Designing a minibinder against a bacterial rhodanese-related sulfurtransferase

How can a small protein grip a surface crowded with charges of both signs? This site on a bacterial rhodanese-related sulfurtransferase consisted mostly of strands, carrying acids (Asp, Glu) and bases (Arg, Lys) alongside a few aromatic and aliphatic side chains. Water solvates charged groups well, so a binder must replace whatever hydration it strips away.

Target sequence: MQLIEWMQEWVAKNCNGDWEHNQNFTITTIDNPGWSITVNLVDTDLEEKLFTTIDYDKSETDWYYCRVKNGRFEADGGVRNLVDMIHVFIKWAES

Starting binder, 90 residues: QFEVSLRPNSDGTYRLIIRVLERREDRAIAIARAAIEELGIEVEPERVEEEEEEDDGERYRYIYYRVRADARAARALWRDVRLDLRDAFQ

All structures and outcomes here were computed, and no binding was measured. Each trial mutated the binder, starting from the best design so far and being compared with it.

Trial 1 introduced R7D+R72Y+R82Y+L83P, in the first strand and second helix. The starting design had no reliable pose, so the old residues had no assignable contacts. The modelled interaction got weaker. The variant also lacked a dependable pose, leaving the cause unclear.

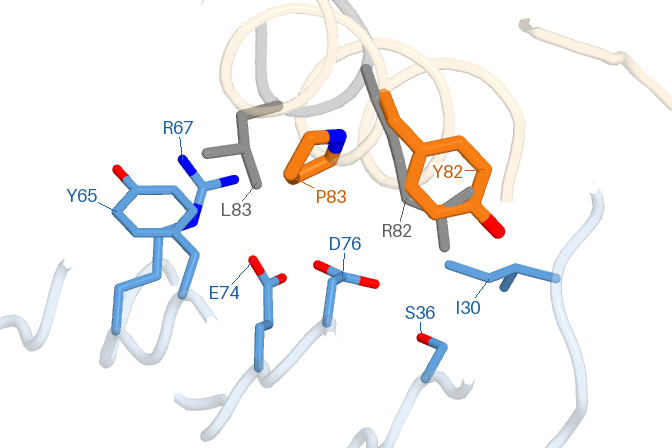
R82Y and L83P with target residues including Ser36, Arg67 and Asp76; in close-ups, old side chains are gray, new ones orange and target residues blue. The close-ups each come from a single predicted structure, whose polar contacts are dashed; the description keeps to bonds found in a majority of the models.

Trial 2 made R79E+R82Y, replacing two helix arginines with no known partners. This was predicted to diminish binding. Again, no trustworthy pose emerged to explain why.

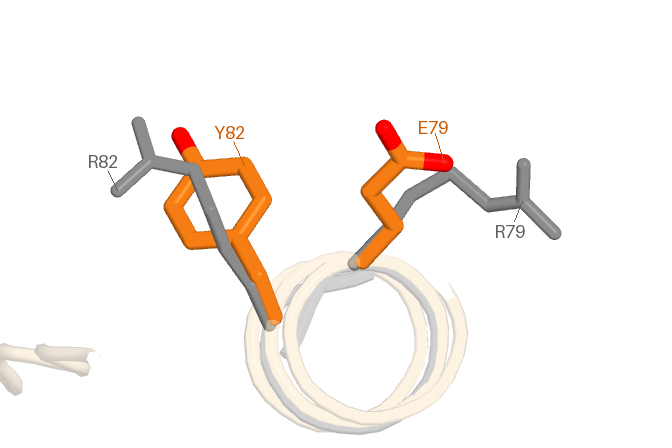
R82Y and R79E, with the old binder laid onto the new pose.

Trial 3 combined E44L+L83S, at a loop and a helix position, both without defined contacts. The modelled interaction became far stronger, and both mutations were carried forward. Ser83 hydrogen-bonded to target Arg67, Lys69 and Glu74, while Leu44 made no lasting contact. A small hydroxyl probably suited that charged cluster better than leucine, although neither mutation was tested alone.

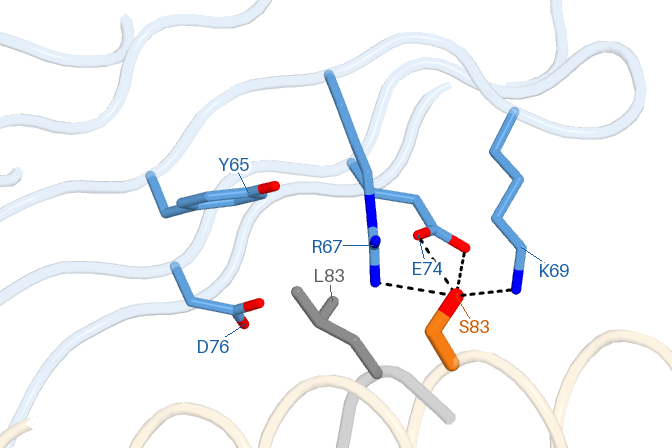
L83S with target Tyr65, Arg67, Lys69, Glu74 and Asp76.

Trial 4 tested R79Y+R86H. Binder Arg79 had rested on target Tyr65 near the like-charged Arg67, and binder Arg86 had lain against target Arg72 while pairing with Glu74. Predicted binding fell sharply. No credible pose remained, so easing like-charge repulsion apparently did not repay what was lost.

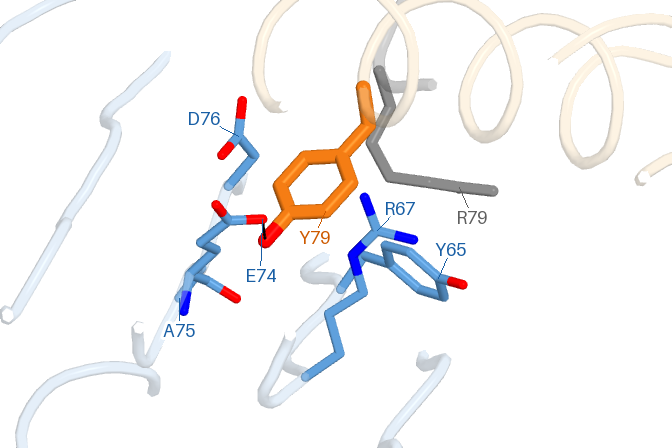
R79Y with target Tyr65, Arg67, Glu74 and Asp76.

Trial 5 brought R23G+R72K. Binder Arg23 had no steady partner, whereas binder Arg72 formed salt bridges with target Asp55 and Asp57. The modelled interaction was essentially unchanged, and neither mutation was kept. Lys72 bridged to Asp55 and lay against Asp57, suggesting that another cation could serve here.

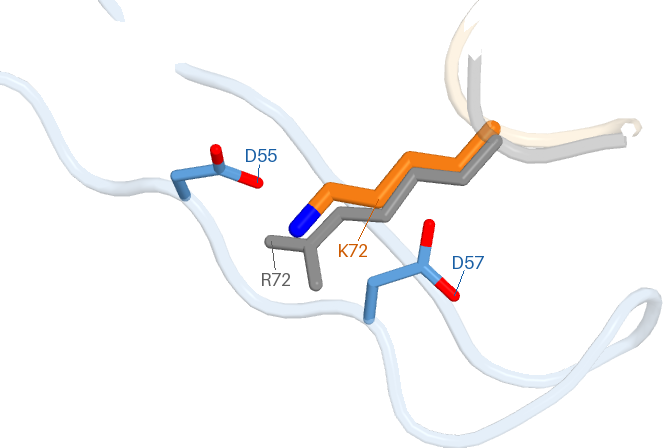
R72K with target Asp55 and Asp57.

Trial 6 made R75K+R82N. Binder Arg75 had paired with target Asp57 and leaned on Trp63, while binder Arg82 bonded to target Ser36 and Asp76. The pair was predicted to diminish binding greatly. Lys75 preserved the old contacts but Asn82 held none, perhaps because it was too short and uncharged.

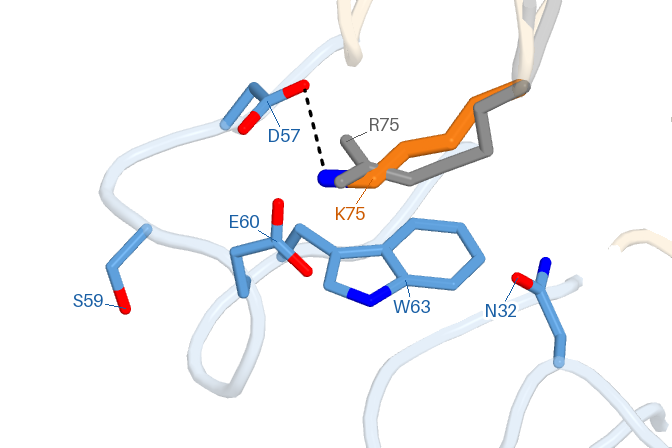
R75K with target Asp57, Glu60 and Trp63.

In trial 7, L6F+R72N replaced a strand leucine that grazed target Asn32 and the arginine bridging target Asp55 and Asp57. The modelled interaction weakened. Phe6 settled against Asn32, but Asn72 offered only a hydrogen bond to Asp57. The missing positive charge was a likely cause.

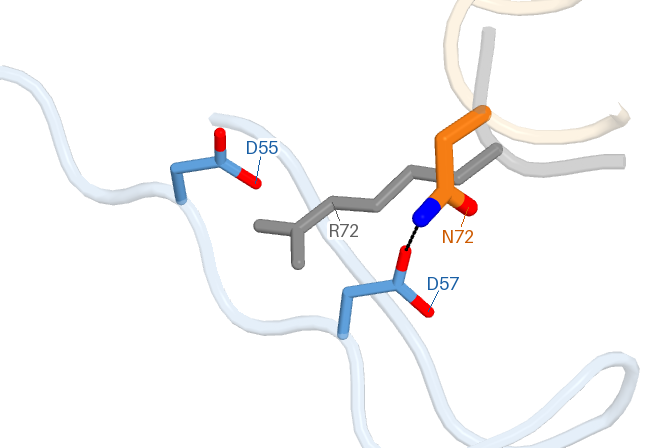
R72N with target Asp55 and Asp57.

Trial 8 tried R7Y+Q90T. Binder Arg7 had formed a salt bridge with target Asp31, and binder Gln90 a hydrogen bond with target Arg72. Predicted binding held level, and the best design so far stood. Tyr7 hydrogen-bonded to Asp31 and Thr90 lost contact, so both original interactions seemed dispensable.

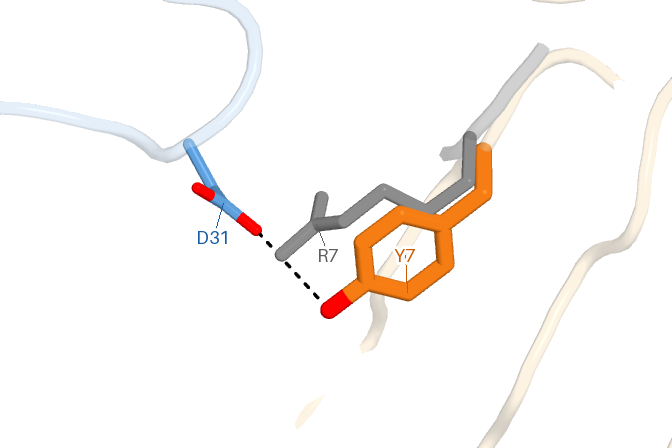
R7Y with target Asp31.

Trial 9 introduced D80G+R86M, at the aspartate paired with target Arg67 and the arginine lying between target Arg72 and Glu74. The modelled interaction stayed about the same, and the pair was not adopted. Gly80 only brushed Arg67, Met86 still packed against target Arg72, and binder Arg79 gained a bridge to target Asp76. Packing may have mattered more than charge at position 86.

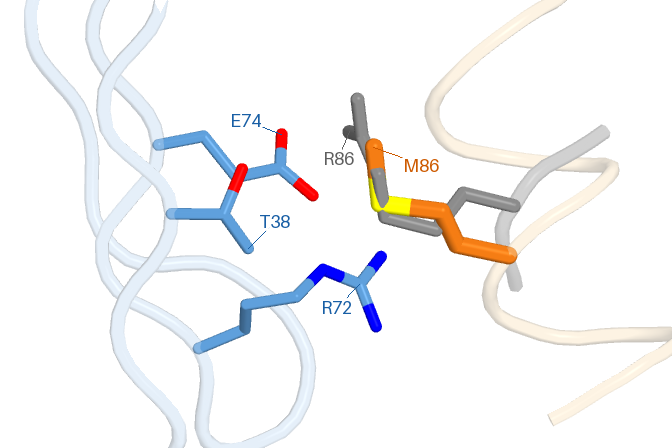
R86M with target Thr38, Arg72 and Glu74.

Trial 10 combined R7G+R72N+R79F+D80W. The old residues had engaged target Asp31, the Asp55 and Asp57 pair, Tyr65, and Arg67, respectively. The modelled interaction got much weaker. Phe79 spread over target Tyr65, Cys66, Arg67 and Asp76, and Trp80 over Thr53 and Arg67, but the salt bridges at binder positions 7, 72 and 80 vanished. Extra aromatic packing apparently could not replace charge pairing.

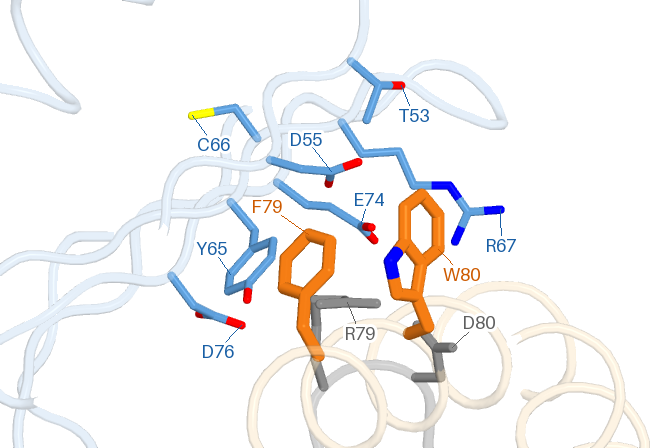
R79F and D80W with target residues including Thr53, Tyr65, Arg67 and Asp76.

Trial 11 made R72F+R82K, changing the arginines that held target Asp55 and Asp57, and Ser36 and Asp76. A large loss of binding was predicted. The pose became uncertain. Phenylalanine cannot pair with acids, and lysine has fewer hydrogen-bond donors than arginine, so either could have contributed.

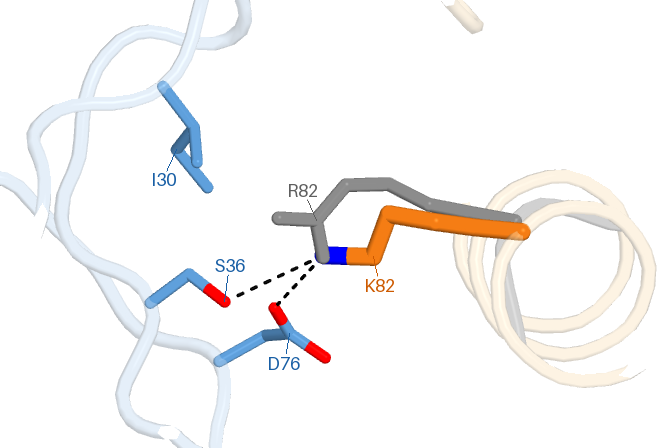
R82K with target Ile30, Ser36 and Asp76.

Trial 12 tested R7F+N9L+Y14W+R86L. Binder Arg7 had paired with target Asp31, Asn9 and Tyr14 had no regular partners, and Arg86 had met target Arg72 and Glu74. The set was predicted to boost binding, and all four mutations were carried forward. Phe7 lay against Asp31, Leu9 stayed free, and Trp14 skimmed target Asn32. Leu86 packed on target Arg72 without repelling it, and binder Leu6 gained backbone hydrogen bonds with target Asn32. The new backbone pairing and the relieved repulsion were plausible causes, but no single mutation could be credited.

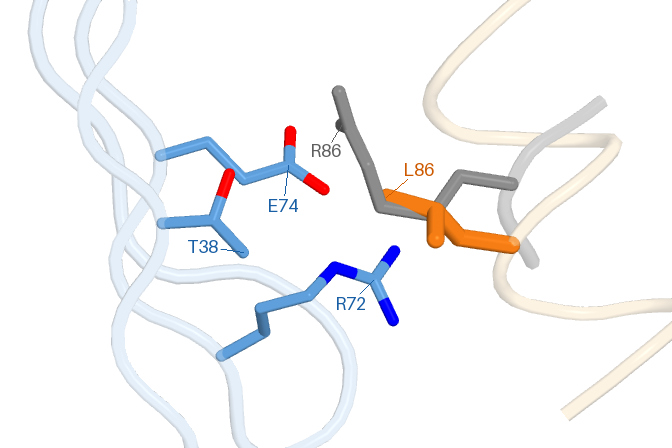
R86L with target Thr38, Arg72 and Glu74.

Trial 13 brought L6R+F7S+R72E+R79F. Binder Leu6 and Phe7 had held target Asn32 and Asp31, binder Arg72 the two aspartates, and binder Arg79 target Tyr65, Arg67 and Asp76. Predicted binding dropped steeply. No reliable pose survived. Placing glutamate opposite Asp55 and Asp57 was one likely liability among several.

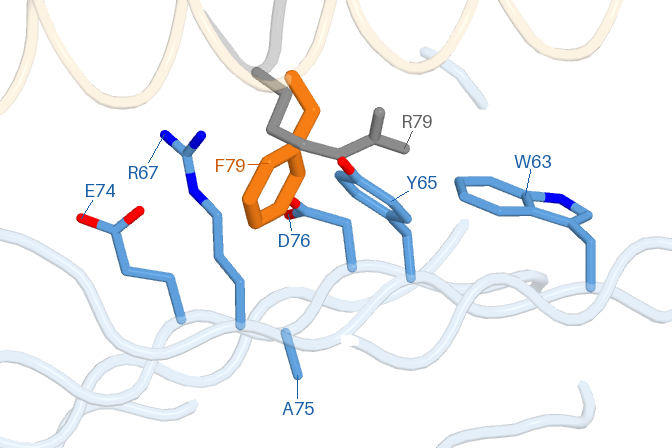
R79F with target residues including Tyr65, Arg67 and Asp76.

Trial 14 made R72A+R82K+D87E+Q90N. Binder Arg72 had bridged its aspartates, Arg82 now bonded to target Thr38, Asp87 engaged target Lys69, Asn70 and Arg72, and Gln90 grazed target Gln23. The modelled interaction became far weaker. Ala72 scarcely reached Asp57, Lys82 bonded to target Ser36 instead, Glu87 lost Lys69, and Asn90 lost contact. The binder's strand also let go of Asp31 and Asn32, so the damage was probably distributed.

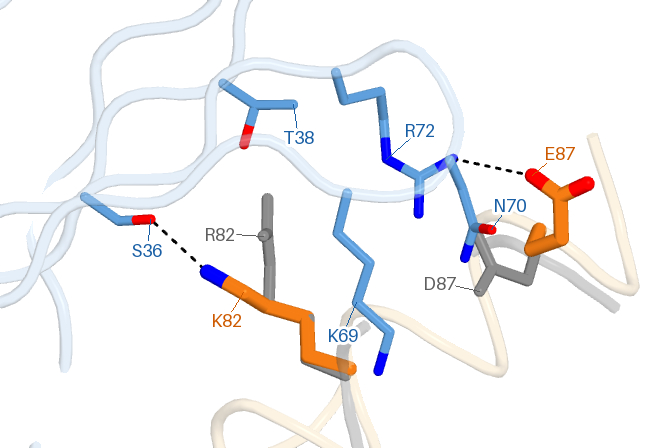
D87E and R82K with target Ser36, Thr38, Lys69, Asn70 and Arg72.

Trial 15 combined S5A+R75L+D84S+L86A. Binder Ser5 had brushed target Asp31, Arg75 had held target Asp57 and Trp63, Asp84 had paired with target Lys69, and Leu86 had covered target Arg72. These mutations were predicted to diminish binding severely. No dependable pose was found, perhaps because charge pairing and packing were removed together.

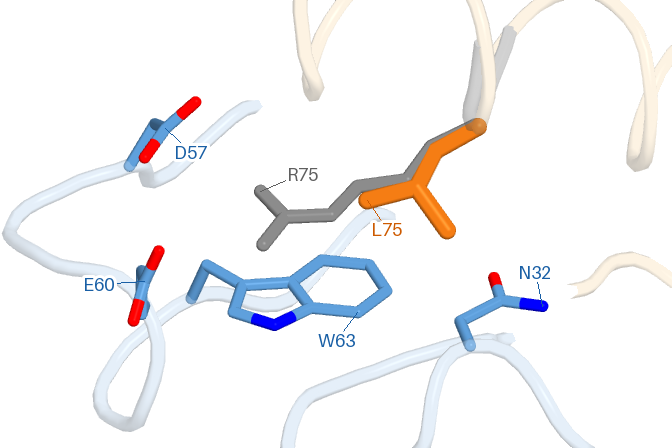
R75L with target Asp57, Glu60 and Trp63, the variant laid onto the earlier design's pose.

Trial 16 tried R75K+W78Y, at the arginine on target Asp57 and Trp63 and the tryptophan resting on target Ile30 and Asp76. The modelled interaction got weaker. Both replacements kept those partners, and Lys75 also reached target Ser59 and Glu60. However, binder Leu6 lost its backbone-to-backbone bond with target Asn32, and Arg79 its bridge to target Asp76. Even conservative swaps may have shifted the fit.

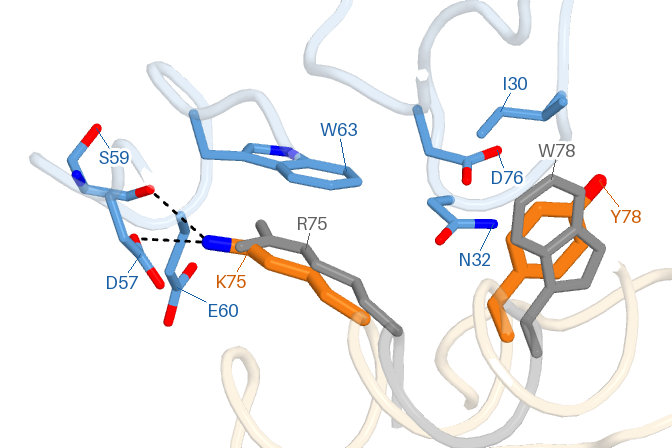
R75K and W78Y with target residues including Ile30, Asp57, Trp63 and Asp76.

Trial 17 introduced R72K+W78R, again changing the partners of target Asp55 and Asp57, and of Ile30 and Asp76. Predicted binding declined. Lys72 kept its bridges, and Arg78 touched Ile30 and paired with Asp76, yet binder Leu6 and Phe7 lost their contacts. Since R72K had been tolerated earlier, losing the broad indole ring was the likelier cause.

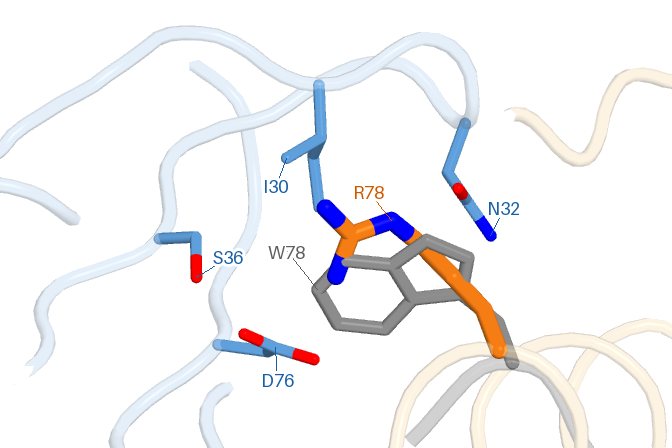
W78R with target Ile30, Asn32, Ser36 and Asp76.

Trial 18 made P8T+R75I. Binder Pro8 had lightly touched target Asp31 and Asn32, while Arg75 held target Asp57 and Trp63. The modelled interaction weakened greatly. Ile75 packed against Asn32 and Trp63 but could not pair with Asp57, Thr8 only grazed Asp31, and binder Leu6 and Phe7 came away. Either the lost charge or a disturbed strand could have been responsible.

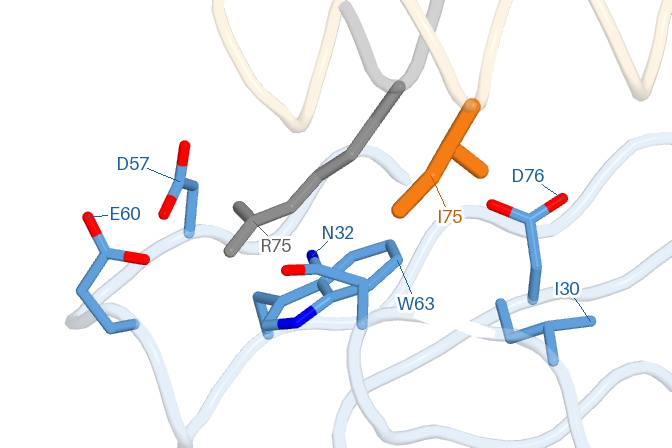
R75I with target residues including Asn32, Asp57 and Trp63.

Trial 19 tested F7R+R15Y+D56S+S83L. Binder Phe7 had rested on target Asp31, Arg15 and Asp56 had no steady partners, and Ser83 had hydrogen-bonded to target Lys69, Arg72 and Glu74. Predicted binding fell dramatically. The pose was no longer reliable. Arg7 had been compatible with a pose before, whereas no design with Leu83 had one, which pointed toward the serine.

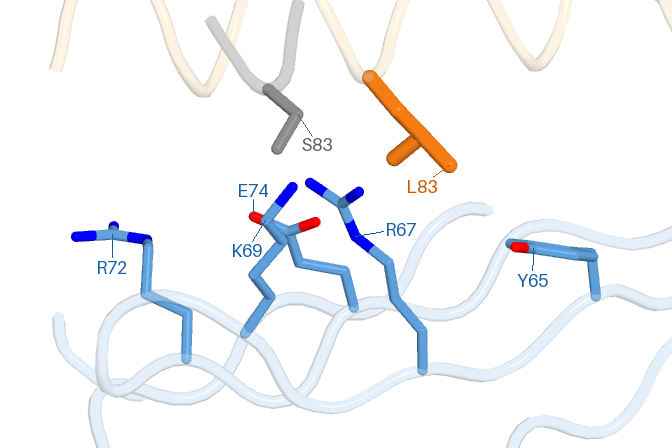
S83L with target Tyr65, Arg67, Lys69, Arg72 and Glu74.

The overall best was the design from trial 12, carrying R7F+N9L+Y14W+E44L+L83S+R86L. It had a confidently modelled interface and was predicted to bind far better than the start.

Final sequence: QFEVSLFPLSDGTWRLIIRVLERREDRAIAIARAAIEELGIEVLPERVEEEEEEDDGERYRYIYYRVRADARAARALWRDVRSDLLDAFQ

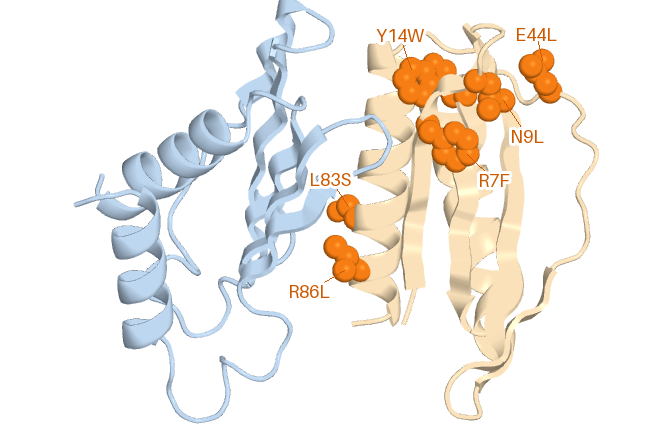
The final complex, with the target pale blue, the binder pale orange and side chains that differ from the start as orange spheres.

The predictions favored a binder helix whose charges mirrored the target's. Toward target Asp55 and Asp57, they favored a cation at binder position 72 and arginine at 75, which also lay on target Trp63. Binder Trp78 covered target Ile30, Arg79 spanned target Tyr65, Arg67 and Asp76, and Arg82 bonded to target Thr38. Toward target Lys69, Arg72 and Glu74, the preferred arrangement was a small hydroxyl at binder position 83, flanked by Asp84 and Asp87, with a sizeable nonpolar side chain at 86. Binder Asp80 paired with target Arg67 but seemed less essential. Beside the helix, binder Leu6 and Phe7 added backbone bonding and packing at target Asn32 and Asp31.

The predictions disfavored designs with neutral or acidic residues at binder position 72, aliphatic ones at 75, aromatic ones at 79, leucine at 83, or replacements for Trp78 and Arg82. Because mutations always came in groups, these preferences remained inferences.